The binder covers a largely helical surface on a cullin N-terminal domain-containing protein from rosids. Tyrosines, leucines, isoleucines and phenylalanines make up much of this surface, alongside a few charged side chains.

Target sequence: MDRKTIEWDQGWHNIQNAITKLKRILEEKPEQPFSSEEYIELYTTIYNMCKQKPPHDYSQQLYDKYREAFEEYITSTVRNIDAYPIF

Starting minibinder, 93 residues: DPEMEGDLAALDALAEHVDPDSPFYYKAYMQFLLRSMNRTVRRAVRRAGGRPARRDLLAALRPVFERFAERAPNDRLRRTVQEQFAIVVRELQ

Predicted structure:
């Protein structure tokens, strides 16, 4: 049985949801921790997106999007120190 | 910083099971860096009783980014950590 191809939009949407959850955890907002099942699903999604046959081999696009997301977070954090929670 | 060193040890352990050159490891490495950065910022704010002086915050963050750059398992991660610290420097100058 061949695995269904993950399209960029669907794969990245799932990954963005995990990034948003991480940001909320880092900001100490009410958020459930990541379960083992969530980590396994996220790992599997990323792995498949990277190992799919061209033109659906998304490794470089993932690196670029992660870098952009981290740059955005770091810039926002440094600019908004007054809003940063104590504890 | 024992929590940072514990995070770096956890990243070493992850590398035994996940390719350090993979996007998943890249994401995980950067997530742990963000954890150390957030802890450092929180501590600086707590010590100052509010907004820390920019030079004090930069001095607190520099060793965190340097340590993660030093321990990076590949050039992509090292460059990314260094580039992210350049953003911190630019914002706090």
């Amino acid at each position: 049985m061949d695995r269904k191809t993950i399209e960029w939009d669907q794969g990245w949407h799932n990954i963005q949801n995990a990034i948003t959850k991480l940001k909320r955890i880092l900001e100490e907002k009410p958020e459930q921790p990541f379960s083992s099942e969530e980590y396994i699903e996220l790992y599997t999604t990323i792995y498949n997106m990277c190992k799919q046959k061209p033109p659906h081999d998304y490794s470089q696009q993932l690196y670029d999007k992660y870098r952009e997301a981290f740059e955005e977070y770091i810039t926002s954090t440094v600019r908004n120190i007054d809003a940063y929670p104590i504890f | 910083d024992p929590e940072m060193e514990g995070d770096l040890a956890a990243l070493d352990a992850l590398a035994e099971h996940v390719d350090p050159d993979s996007p998943f490891y890249y994401k995980a490495y950067m997530q742990f860096l963000l954890r150390s950065m957030n802890r450092t910022v929180r501590r600086a704010v707590r010590r100052a009783g509010g907004r820390p002086a920019r030079r004090d915050l930069l001095a607190a963050l520099r060793p965190v980014f340097e340590r993660f750059a030093e321990r990076a398992p590949n050039d992509r991660l090292r460059r990314t950590v260094q580039e992210q610290f350049a953003i911190v420097v630019r914002e706090l100058q």

The structures and binding effects described here, however plausible, are computed rather than measured. Each variant is built on and compared with the reference, the best design up to that point. Substitutions are always in the binder.

Do Q31A and V41I, both in helix 2, make this a weaker binder?

Prediction: No, a stronger one, which becomes the reference. A31 keeps glutamine's contact with target L22, while I41 adds target I81 to valine's contact with Y84. Less polarity beside a leucine and more hydrophobic reach could each contribute.

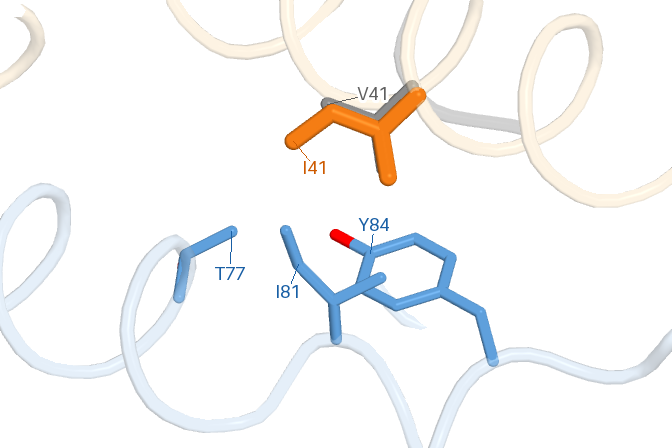
V41I near target T77, I81 and Y84, with the old side chain gray, the new one orange and target residues blue. In every panel, a dashed line is a polar contact in that particular model; the discussion ignores those that don't recur across predictions.

Does M37V in helix 2, paired with I87L in helix 4, help or hurt?

Prediction: Neither, so the reference stays. Methionine lies against target Y73, I74 and T77, whereas valine only grazes I74. L87 keeps target E71 but loses T75. New contacts from binder F65 and V88 to target I74 may compensate.

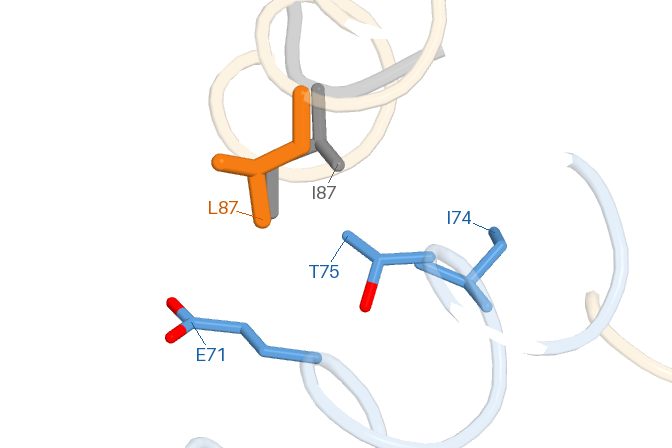
I87L beside target E71, I74 and T75.

Is binding diminished in the R51F loop variant?

Prediction: No; it is enhanced, and F51 is carried forward. Arginine's salt bridge to target D82 gives way to a ring resting against I81, D82 and P85. Burying nonpolar surface may be worth more here than the charge pair.

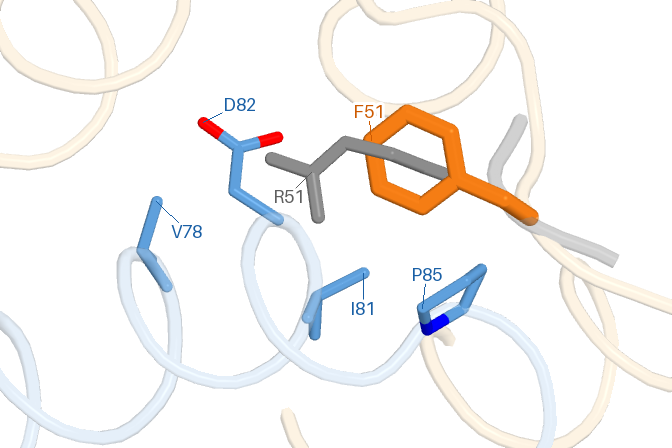
R51F with target V78, I81, D82 and P85.

Do I41V in helix 2 and E91T in helix 4 weaken binding?

Prediction: Yes, greatly, and neither is kept. T91 still touches target V78 and R79 but cannot form glutamate's salt bridge with R79. V41 keeps target I81 and adds Y84, so the lost charge is a plausible cause, though the shorter valine may also matter.

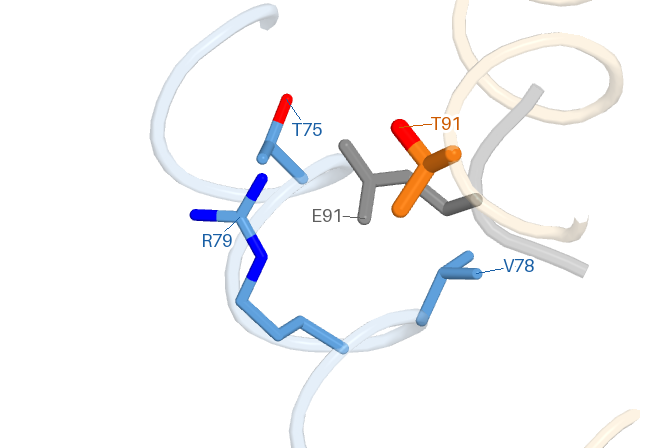
E91T near target T75, V78 and R79.

In helix 4, do I87H and E91V help or hurt?

Prediction: They hurt badly, and the reference stands. H87 stays against target E71 and replaces packing on T75 with a hydrogen bond. V91 keeps target V78 but forfeits the R79 salt bridge. Either polarity at 87 or lost charge at 91 could be responsible.

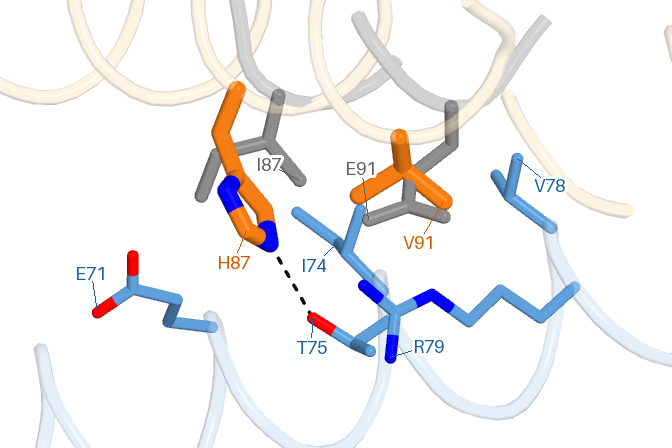
E91V and I87H with target E71, I74, T75, V78 and R79.

Is binding diminished with K27F and M30Q in helix 2?

Prediction: No; it is enhanced, and both enter the reference. F27 retains target L42, Y66 and F70 and exchanges I46 for I19, surroundings that plausibly suit an aromatic ring. Q30 meets target F70 as methionine does. Neither substitution can be credited alone.

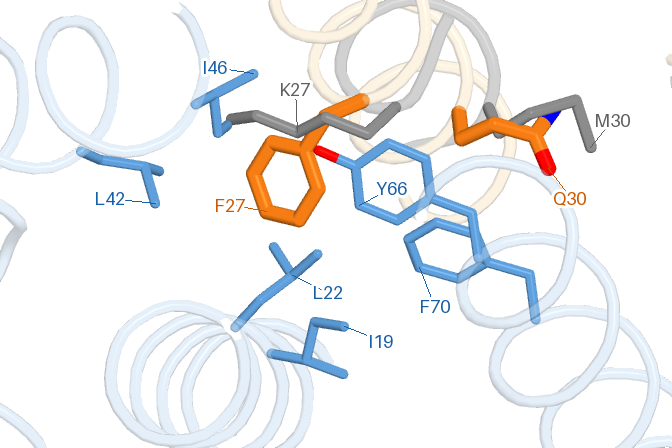
K27F and M30Q among target I19, L22, L42, I46, Y66 and F70.

Do I41V and R42V in helix 2 make a weaker binder?

Prediction: Yes, far weaker, and both are dropped. R42 forms a salt bridge with target E28, hydrogen-bonds to the L26 backbone and touches F87; V42 makes no lasting contact. V41 keeps target I81 but loses F87. Both valines seem too short for these partners.

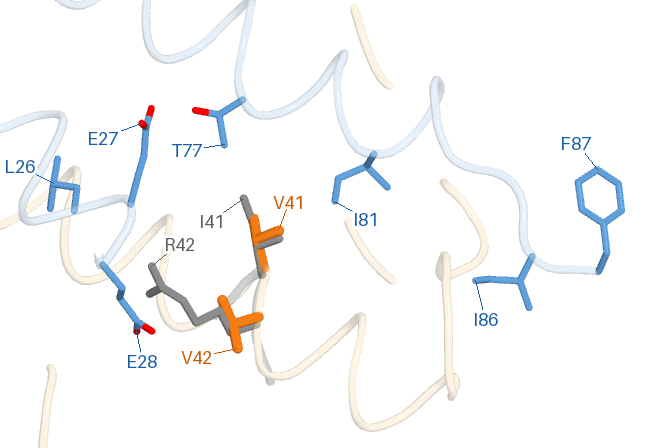
R42V and I41V near target L26, E28, I81 and F87.

Do Y26F and M37V, also in helix 2, help or hurt?

Prediction: They hurt severely, leaving the reference in place. F26 preserves tyrosine's contacts with target Y63 and Y66, while V37 loses hold of Y73, I74 and T77. Since an earlier pairing tolerates M37V, the missing hydroxyl or the changed background may matter; the contacts do not settle which.

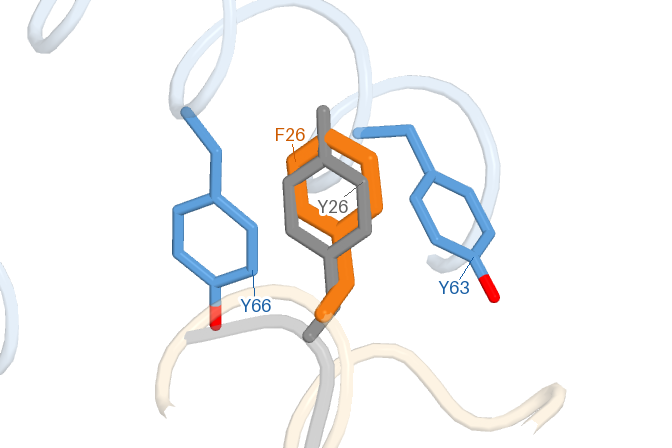
Y26F beside target Y63 and Y66.

Is binding diminished with N38L in helix 2 and the loop reversion F51R?

Prediction: No; it is enhanced, giving a new reference. L38 trades asparagine's hydrogen bonds to target Y73 and the L26 backbone for packing against L26, and keeps F87. R51 regains its salt bridge to target D82. Because phenylalanine is favored when 51 changes alone, the gain probably comes from leucine's nonpolar fit.

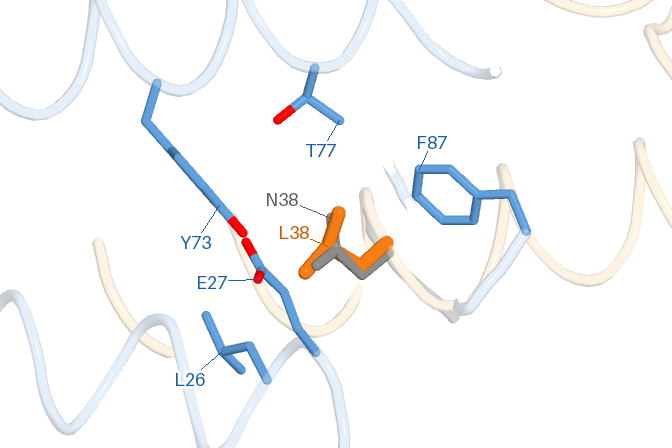
N38L among target L26, E27, Y73, T77 and F87.

Do M37T in helix 2 and I87Y in helix 4 weaken binding?

Prediction: Yes, by a wide margin, so neither is retained. T37 keeps target I74 but loses T77. Y87, like histidine before it, touches target E71 and hydrogen-bonds to T75. Distant contacts with target Y43, Y63 and L22 disappear, suggesting that the binder sits differently.

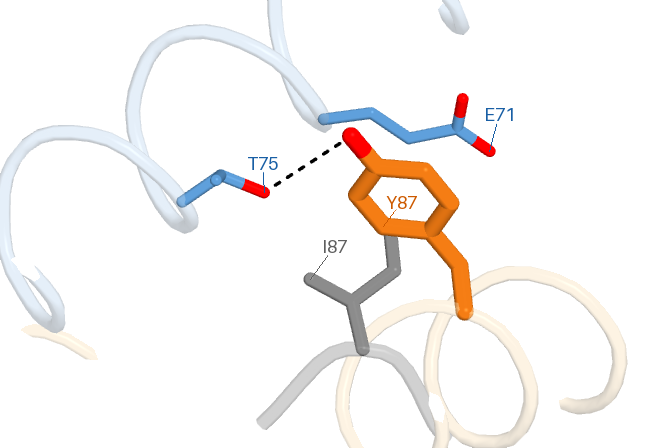
I87Y beside target E71 and T75.

On its own, does R42V help or hurt?

Prediction: It hurts greatly, and arginine stays. Valine only brushes target I86, giving up the E28 salt bridge, the L26 backbone hydrogen bond and contact with F87. Binder L38, I41 and V45 also lose target F87, so arginine may help hold that loop against helix 2.

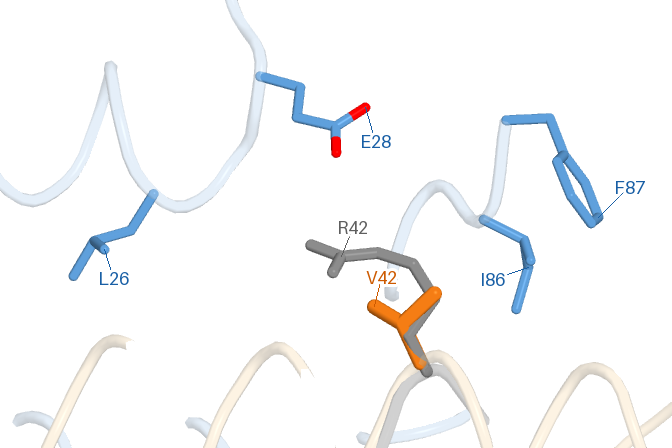
R42V with target L26, E28, I86 and F87.

Is binding diminished with S22Q in a loop and R42W in helix 2?

Prediction: Yes, sharply, and the variant is set aside. Where serine skims target Y63, Q22 hydrogen-bonds to Y43. W42 retains target F87 but loses arginine's polar links to E28 and L26, suggesting that bulk cannot replace them.

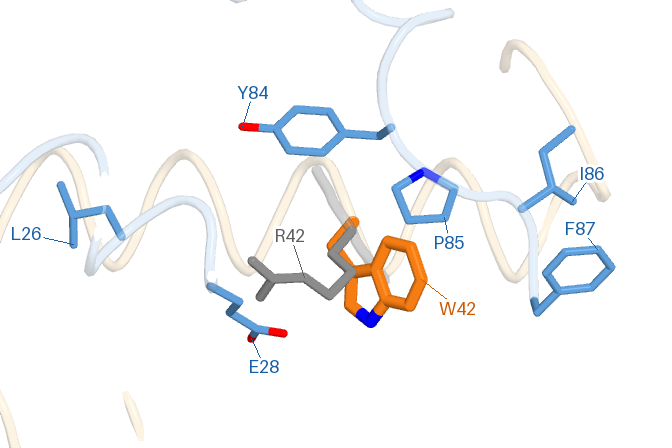
R42W near target L26, E28, Y84, P85, I86 and F87.

Do R35W in helix 2 and E83W in helix 4 make a weaker binder?

Prediction: Yes, weaker, so the reference holds. W35 rests on target L26 as arginine does. W83 removes a negative charge near target E71 but scarcely reaches that residue. These contacts do not explain the decline.

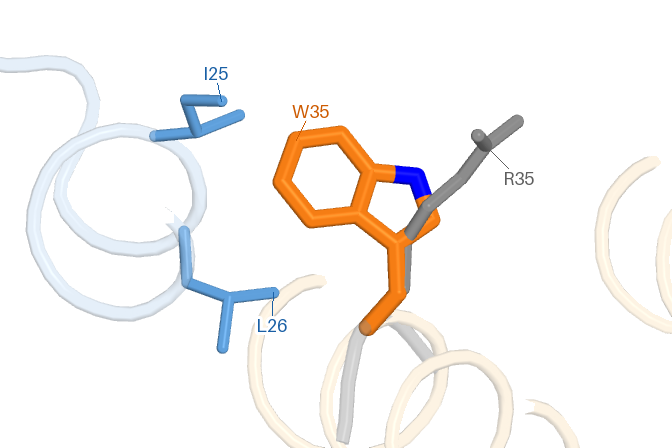
R35W beside target I25 and L26.

Do L38Y in helix 2 and Q84W in helix 4 help or hurt?

Prediction: They hurt, and neither is adopted. Y38 keeps target L26 and F87 and adds hydrogen bonds to Y73 and T77. W84 keeps target I74 and adds F70 and E71. Crowding by the large rings might outweigh these gains, but the contacts alone give no reason.

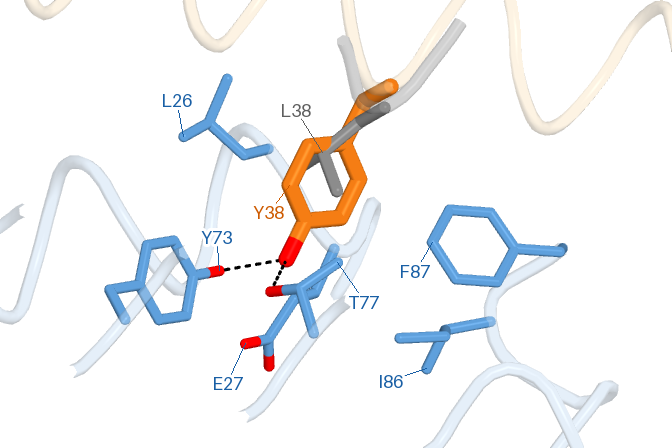
L38Y among target L26, Y73, T77 and F87.

Is binding diminished with F27K and L38I in helix 2?

Prediction: No; it is enhanced, and this becomes the reference. K27 keeps target Y66 and F70 but loses I19 and L42; I38 keeps target F87 but loses L26. Meanwhile, binder P23 gains target L62 and binder Y26 gains target R67. The helix may settle better, although the cause is unresolved.

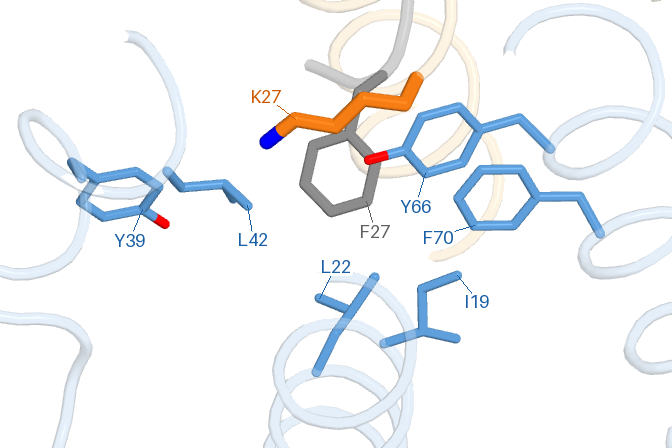
F27K among target I19, L22, Y39, L42, Y66 and F70.

Do R76Y and E83W in helix 4 weaken binding?

Prediction: Yes, and both are discarded. Y76 keeps target Y63 and adds a hydrogen bond to R67, while W83 replaces charge repulsion with packing and a hydrogen bond at target E71. Binder Y26 loses target R67, and binder E91 loses packing against target R79, which may outweigh the new bonds.

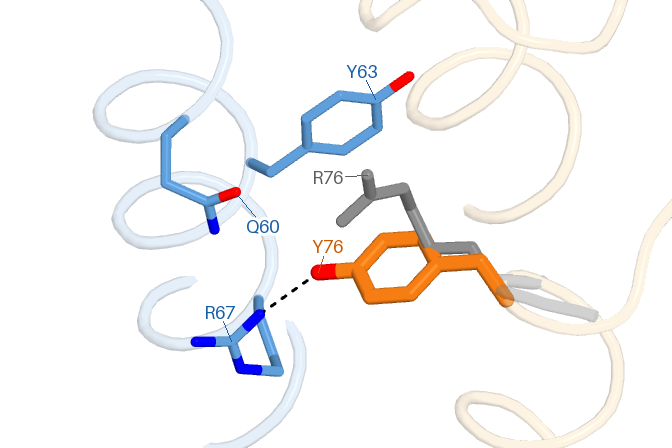
R76Y near target Q60, Y63 and R67.

The best design overall is the F27K and L38I variant, predicted to bind far better than the start, with a confidently modelled interface. Its net substitutions are M30Q, Q31A, N38I and V41I.

Final sequence: DPEMEGDLAALDALAEHVDPDSPFYYKAYQAFLLRSMIRTIRRAVRRAGGRPARRDLLAALRPVFERFAERAPNDRLRRTVQEQFAIVVRELQ

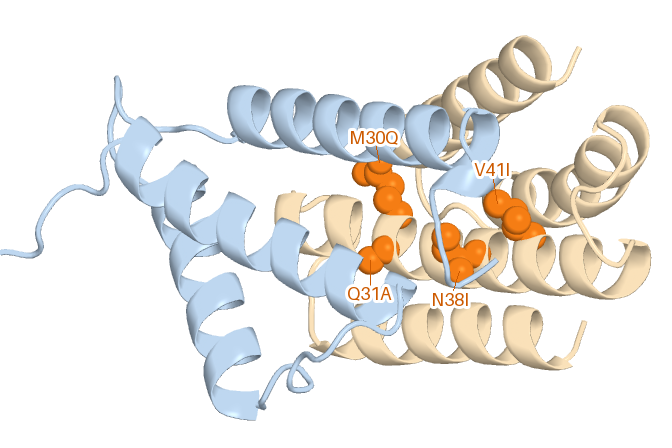
The final complex, with the target pale blue, the binder pale orange and side chains that differ from the start as orange spheres.

The predictions favor a largely nonpolar face on helix 2, flanked by matched charges. Binder P23, F24, Y26 and L34 cover the target's aromatic-rich helices. Further along, the favored designs have methionine at 37, leucine or isoleucine at 38 against target F87, and isoleucine at 41 against target I81. Arginine at 42, paired with target E28, is the best-supported requirement. On helix 4, the preferences appear to be glutamate at 91 facing target R79 and an aliphatic side chain at 87. Glutamine at 30 and alanine at 31 are accommodated, as is lysine or phenylalanine at 27. Position 51 accepts arginine, although phenylalanine does better in the direct comparison.

The predictions disfavor replacing binder R42 and, on the less certain evidence of paired substitutions, removing the charge at 91, shortening 41, dropping the hydroxyl at 26, placing polar rings at 87, or adding large aromatics at 35, 38, 76, 83 or 84. Extra hydrogen bonds alone do not ensure stronger predicted binding.